# Covering a hydrophobic sheet with a helical minibinder

How can a small, soluble protein cover a sheet of hydrophobic side chains while accommodating the charges around its rim? That was the problem posed by this site on a CorA family divalent cation transporter from Streptomyces xiaopingdaonensis. Nothing here was measured: every structure and binding effect was computed.

The target sequence: MIEECTLYRAEGPAEHPQDAGEALRRARETADAFLWVALHEPTPEEFARATAGFGLHPLAVEDALRAHQRPKLEVYADALFLVLKPVAYEEGEVSTGELMAFVGDSFAVTVEHGARA

The starting minibinder, 74 residues long: GEDEPTVDRRIERAALLLEIMARRRLKNGEIDIDDVRSLFESFLEVMAEYAPYRGDVLDILDEVIEELEDDDDD

This is the structural model for those sequences.
Amino acid sequence: MIEECTLYRAEGPAEHPQDAGEALRRARETADAFLWVALHEPTPEEFARATAGFGLHPLAVEDALRAHQRPKLEVYADALFLVLKPVAYEEGEVSTGELMAFVGDSFAVTVEHGARA
Amino acid sequence: GEDEPTVDRRIERAALLLEIMARRRLKNGEIDIDDVRSLFESFLEVMAEYAPYRGDVLDILDEVIEELEDDDDD
């Protein structure tokens, strides 16, 4: 599920484009622009649609969709891929989220799994 | 190498992204400051091979916590 698609710019208000691929082209053409696409428990089809044209590395995409990865940071040509597993304590119970992020020069794609909706 | 300046920029972007996510979720009441600390500590853990940036990430975390403890009314 796509929870967010937001184009940030140094000048002017943030935009909420409906087409992430077109928005990415705009972000790459605009100085100090940055596109954030946030996904929560995406299906492979949802992920592929939301990130078409981003050039994300297939091995990192596989990890992001499969989930249950160890915390890590990997360097790829066009993006960093990181896996974070923050821990929360509520009323003596432990819950663990899984946040994955692809971070490029003009974009970030985040994928969340688990209780941190 | 030619990857070093690009890695620096992307790490800074990642830290900024985590700040944006943390501030939004705190404002919405979805997490508390301890959750923010846990998120940033998870980030610091994975940055082990990029140790020179730990100070910068800690500075961002301190700034976020400081601003939120000051109770932003805006």
């Amino acid at each position: 599920m796509i929870e967010e698609c937001t184009l940030y710019r140094a000048e002017g208000p943030a935009e909420h484009p409906q087409d992430a691929g077109e928005a990415l082209r705009r972000a790459r053409e605009t100085a100090d622009a940055f596109l954030w696409v946030a996904l929560h428990e995406p299906t492979p089809e949802e992920f592929a649609r939301a990130t078409a044209g981003f050039g994300l590395h297939p091995l990192a995409v596989e990890d992001a969709l499969r989930a249950h990865q160890r915390p890590k940071l990997e360097v790829y040509a066009d993006a960093l891929f990181l896996v974070l597993k923050p821990v929360a304590y509520e009323e003596g119970e432990v819950s663990t989220g899984e946040l994955m992020a692809f971070v490029g020069d003009s974009f970030a794609v985040t994928v969340e799994h688990g209780a941190r909706a | 190498g030619e990857d070093e300046p690009t890695v620096d920029r992307r790490i800074e972007r990642a830290a900024l992204l985590l700040e944006i996510m943390a501030r939004r979720r705190l404002k919405n009441g979805e997490i508390d400051i301890d959750d923010v600390r846990s998120l940033f500590e998870s980030f610091l853990e994975v940055m082990a091979e990029y140790a020179p940036y730990r100070g910068d990430v800690l500075d961002i975390l301190d700034e976020v916590i400081e601003e939120l403890e000051d109770d932003d009314d805006d």

The binder's first helix lay across the target's Phe34, Trp36 and Leu80, while its second ran past the target's Leu73, Leu84 and Val87. Each candidate was built from, and compared with, the best design so far, the incumbent.

## 1. Leu58Lys

Leu58Lys gave a predicted gain and became the incumbent. This position, in the third helix, made no lasting contact with the target before or after. Lysine generally suits an exposed helical surface, but the small contact shifts elsewhere did not explain the result.

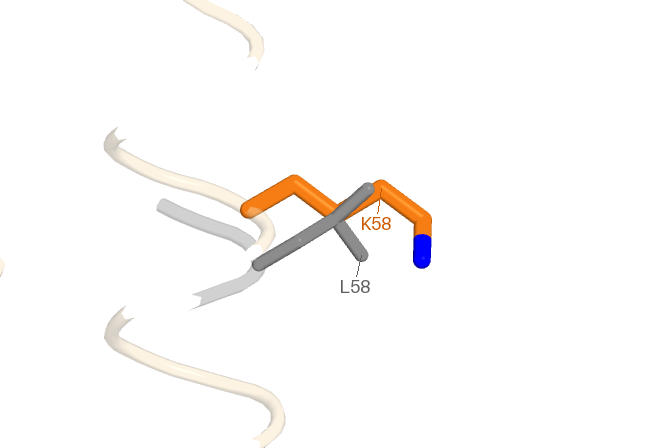
Leu58Lys, with no target residue near enough to draw; close-ups show old side chains in gray, new ones in orange and target residues in blue. These views use one predicted model apiece and draw its polar contacts as dashes; the text follows the consensus of the predictions, so the two can differ.

## 2. Arg10Gln

Arg10Gln left predicted affinity essentially unchanged, so the incumbent stayed. From the first helix, arginine had hydrogen-bonded to the target's backbone at Tyr76, Ala77 and Asp78 and formed a salt bridge with its Asp105. Glutamine only rested against the target's Ala79 and Leu80. Apparently that polar network contributed little overall, perhaps because water competed for it.

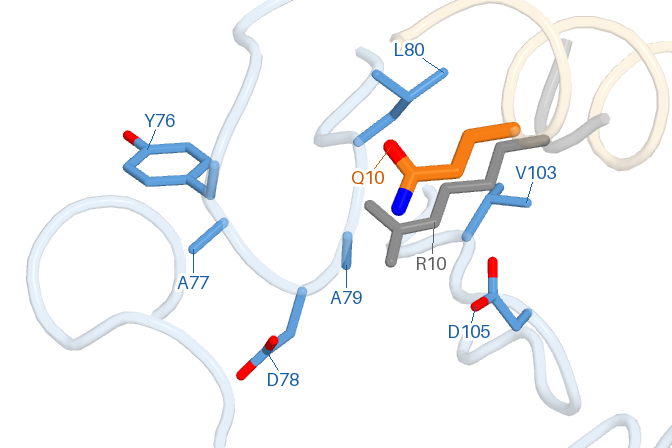
Arg10Gln beside the target's Asp78, Ala79, Leu80 and Asp105.

## 3. Asp35Gln/Ser38Tyr

Asp35Gln/Ser38Tyr was predicted to boost binding, and both second-helix changes were carried forward. Aspartate had only grazed the target, whereas the longer glutamine hydrogen-bonded to its Val87 backbone and lay against its Tyr89. Tyrosine gave up serine's hydrogen bond to that backbone but still touched Val87. Either change could have supplied the benefit.

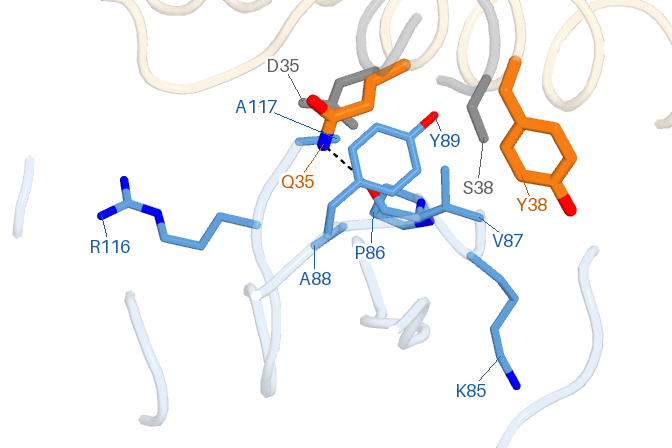
Asp35Gln/Ser38Tyr near the target's Pro86, Val87 and Tyr89.

## 4. Ile11Val

With Ile11Val, predicted affinity fell, and the candidate was dropped. Valine sat against the target's Leu80, which isoleucine had merely brushed. The neighboring binder Arg10 lost contacts with the target's Asp78 and Asp105, but candidate 2 had shed those harmlessly, so the loss remained unexplained.

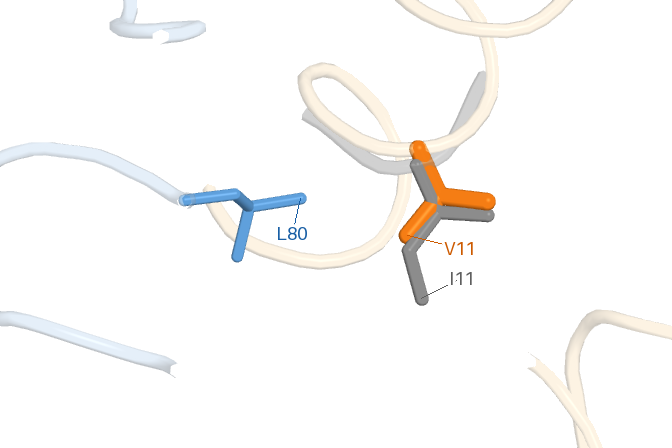
Ile11Val next to the target's Leu80.

## 5. Arg10Tyr/Leu17Trp

Arg10Tyr/Leu17Trp was predicted to bind about as well as the incumbent and was not kept. Tyrosine retained a backbone hydrogen bond to the target's Asp78, without the salt bridge. Mid-helix, leucine had touched the target's Trp36; tryptophan also spread over its Phe34, Leu99, Ala101, Ala108 and Thr110. That broader coverage brought no net benefit in this pairing.

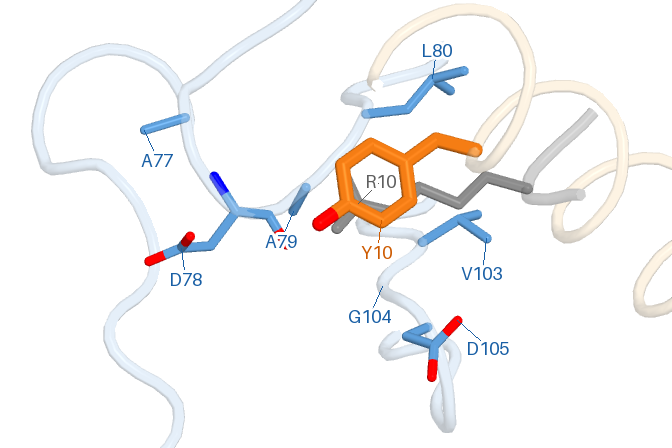
Arg10Tyr among the target's Asp78, Leu80 and Asp105.

## 6. Phe43Gln

Phe43Gln produced a large predicted loss and was discarded. From the second helix, phenylalanine had covered the target's Leu82 and Leu84, while glutamine reached only Leu84. Replacing a ring with a polar amide probably sacrificed hydrophobic packing where there was little to hydrogen-bond with.

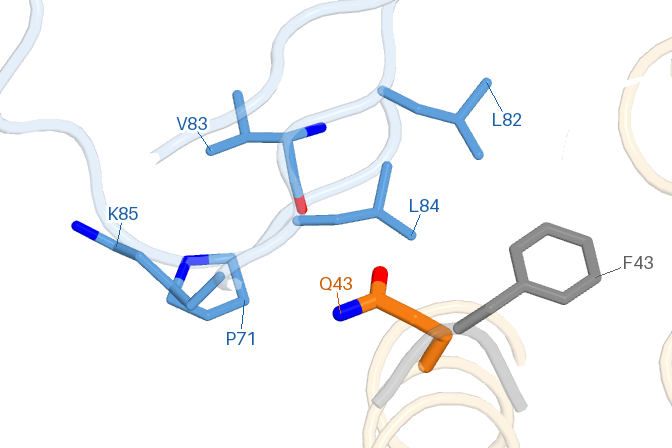
Phe43Gln facing the target's Leu82 and Leu84.

## 7. Ile31Met/Asp32Ser

Ile31Met/Asp32Ser made no appreciable difference to predicted binding, and the incumbent stood. In the loop between the first two helices, methionine touched the target's Ala117 just as isoleucine had. Serine lost only aspartate's glancing contact with the target's Tyr89.

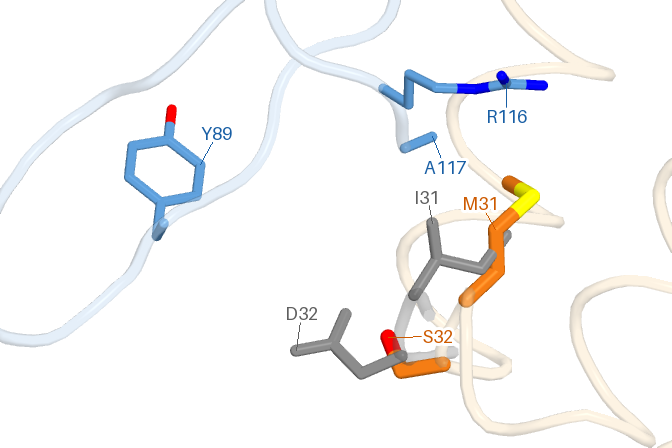
Ile31Met/Asp32Ser near the target's Tyr89, Arg116 and Ala117.

## 8. Met21Ser/Val46Gln

Met21Ser/Val46Gln was expected to be a much weaker binder and was set aside. Methionine had reached from the first helix to the target's Trp36 and Leu99; serine reached neither. On the second helix, glutamine gained a hydrogen bond to the target's Lys72 backbone but lost valine's contact with its Leu73. Lost hydrophobic packing was the likely cost, though the two changes could not be separated.

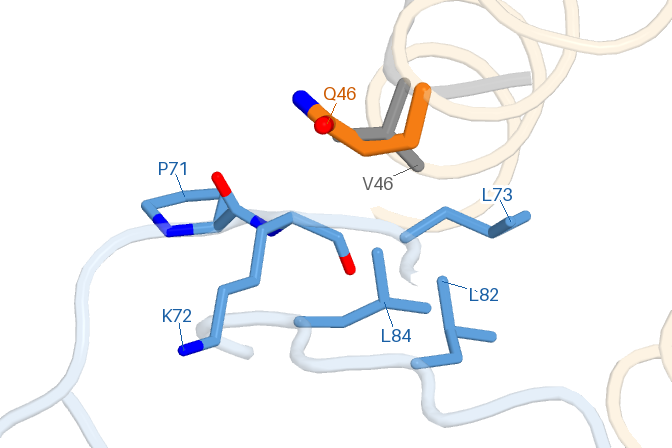
Val46Gln beside the target's Pro71, Lys72 and Leu73.

## 9. Arg10Ser/Phe43Ile

For Arg10Ser/Phe43Ile, predicted affinity fell sharply, leaving the incumbent in place. Serine retained only the target's Leu80 from arginine's contacts. Isoleucine still touched the target's Leu82 and Leu84, but perhaps fitted them less well than a flat ring. Earlier candidates made position 43 the likelier cause, without excluding serine.

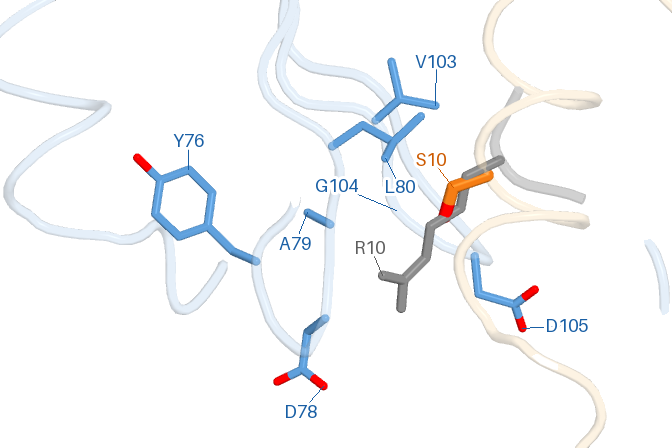
Arg10Ser near the target's Asp78, Leu80 and Asp105.

## 10. Arg9Lys/Arg10Val

Arg9Lys/Arg10Val held predicted affinity level and was not adopted. Valine, like serine before it, touched only the target's Leu80. Lysine, at a previously unengaged position, took over the salt bridge to the target's Asp105, which may have compensated.

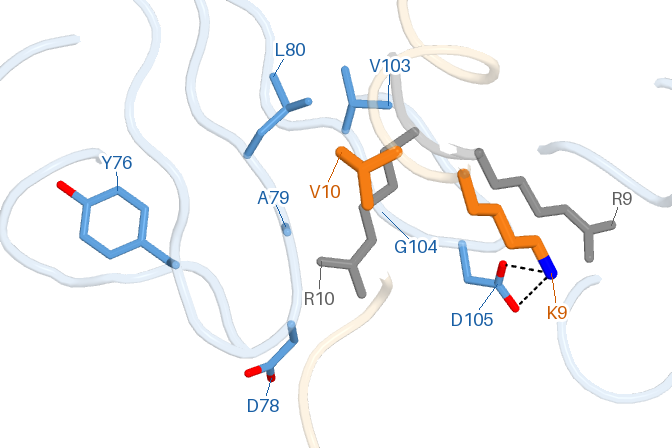
Arg9Lys/Arg10Val by the target's Leu80 and Asp105.

## 11. Arg13Lys/Tyr38Ile

Arg13Lys/Tyr38Ile was predicted to diminish binding, so neither change survived. Lysine still lay against the target's Phe34, and isoleucine against its Val87. The contacts offered little explanation, although the flat guanidinium and aromatic groups may have covered those residues better.

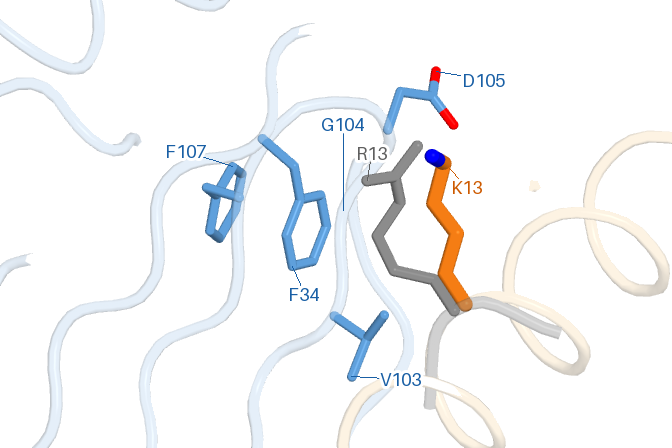
Arg13Lys near the target's Phe34 and Asp105.

## 12. Ser42Ala/Phe43Trp

Ser42Ala/Phe43Trp registered a predicted loss and was rejected. Alanine, like serine, only skimmed the target's Leu84. Tryptophan kept phenylalanine's contact with the target's Leu82 but not with Leu84. The larger ring may have fitted awkwardly, though alanine could also have contributed.

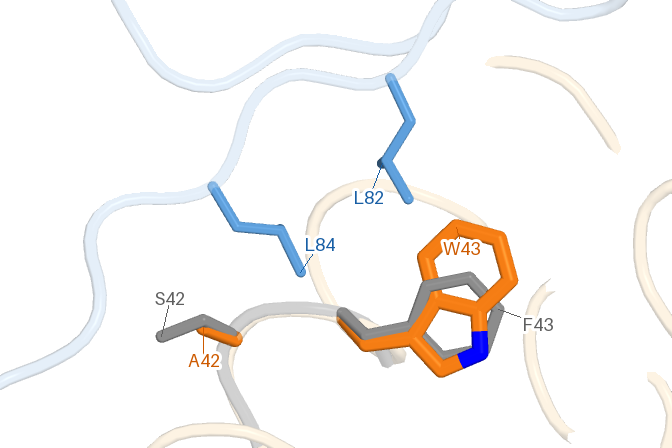
Ser42Ala/Phe43Trp over the target's Leu82 and Leu84.

## 13. Ile31Met/Phe43Tyr

Ile31Met/Phe43Tyr was predicted to bind better and became the incumbent. Tyrosine preserved the six-membered ring against the target's Leu82 and Leu84, while methionine made less contact with its Ala117 than isoleucine had. The methionine had appeared in neutral candidate 7, hinting that tyrosine mattered more, but its contacts revealed no role for the added hydroxyl.

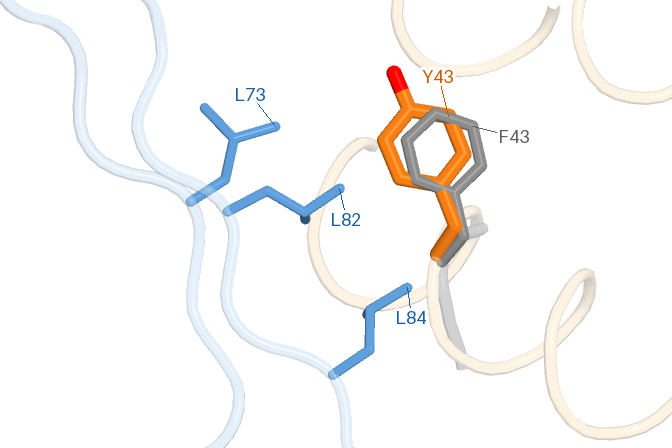
Phe43Tyr against the target's Leu73, Leu82 and Leu84.

## 14. Ala14Lys/Glu30Phe

Ala14Lys/Glu30Phe led to a large predicted loss and was abandoned. No reliable bound arrangement emerged, so its contacts were unknown. Alanine had sat on the first helix close to the target's Leu82 and Val103, where a long, charged lysine plausibly had no room. The loop change, replacing a glutamate that touched the target's Ala117, could also have been responsible.

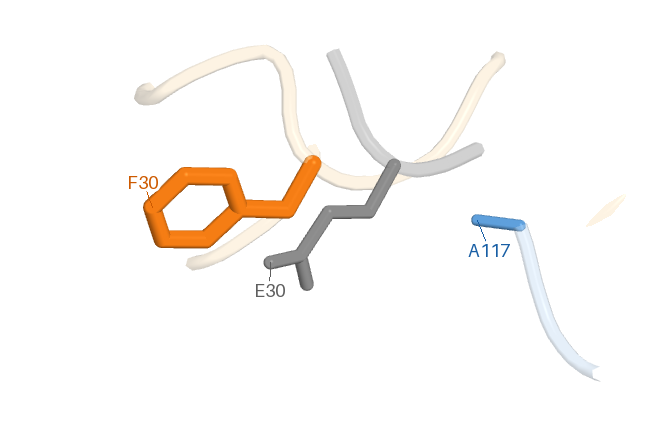
Glu30Phe near the target's Ala117, with the variant laid onto the earlier design's pose.

## 15. Arg10Leu/Glu30Trp

With Arg10Leu/Glu30Trp, predicted affinity rose, and this candidate became the incumbent. Leucine exchanged arginine's polar bonds for packing against the target's Ala79, Leu80 and Gly104, while the binder's Pro5 settled against the target's Asp78 and Asp105. Tryptophan met the target's Arg116 instead of Ala117, possibly allowing a cation–π interaction. Neither change was tested alone, but tolerance of a ring at position 30 cast further suspicion on Ala14Lys.

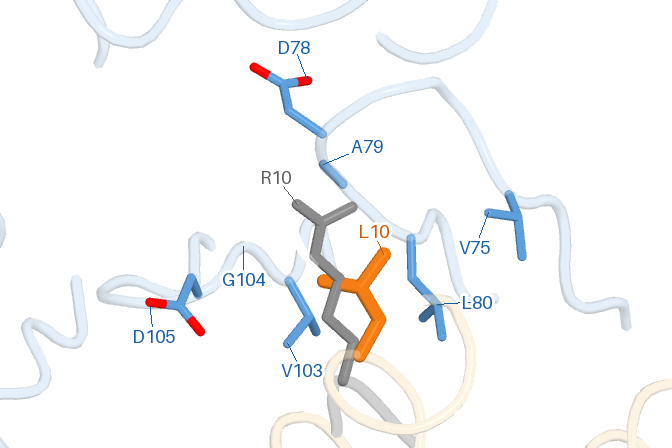
Arg10Leu beside the target's Ala79, Leu80 and Gly104.

## 16. Arg13Glu/Ile20Val

Arg13Glu/Ile20Val was predicted to bind worse and was not retained. Glutamate lost arginine's hydrogen bond to the target's Asp105 backbone and placed a negative charge near that aspartate. Further along the first helix, valine kept the target's Tyr8 and Trp36 but no longer reached its Phe34. Repulsion and reduced packing were both plausible costs.

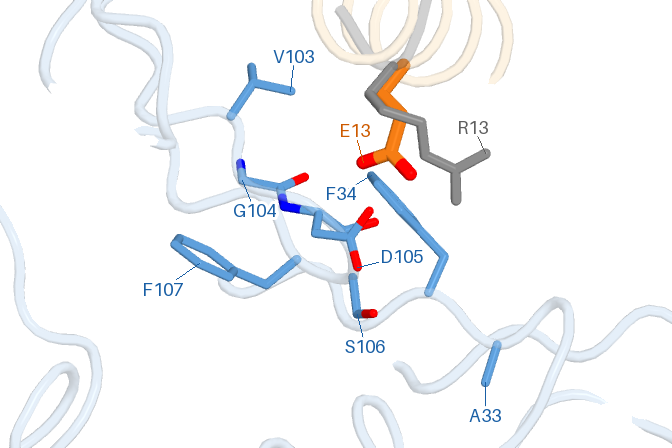
Arg13Glu near the target's Phe34 and Asp105.

## What this target asked of a binder

The best design was candidate 15: GEDEPTVDRLIERAALLLEIMARRRLKNGWMDIDQVRYLFESYLEVMAEYAPYRGDVKDILDEVIEELEDDDDD

It carried Arg10Leu/Glu30Trp/Ile31Met/Asp35Gln/Ser38Tyr/Phe43Tyr/Leu58Lys and was expected to be a much stronger binder than the start, with a confidently modelled interface.

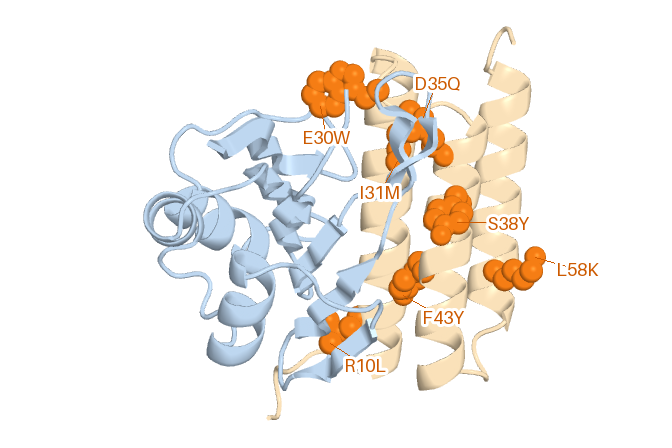
The final complex, with the target in pale blue, the binder in pale orange and side chains differing from the start as orange spheres.

The predictions favored a hydrophobic center. The binder's Leu17, Ile20 and Met21 covered the target's Trp36 and its neighbors, while the binder's Val46 and Tyr50 met the target's Leu73. Position 43, facing the target's Leu82, did best with phenylalanine or tyrosine, and position 14 probably needed to stay small.

Around the rim, the favored designs had Arg13 near the target's Asp105, Gln35 and Tyr38 along its Val87, and Trp30 against its Arg116, although these were only varied alongside other changes. Position 10 did not need arginine, and leucine there belonged to the best combination. The binder's Arg24 and Arg25 formed salt bridges to target glutamates but were never varied.

The predictions argued against polar replacements at binder positions 21, 43 and 46, a long charged side chain at 14, an acid at 13 and shortening Ile11. Only the losses from Phe43Gln and Ile11Val could be traced to single changes.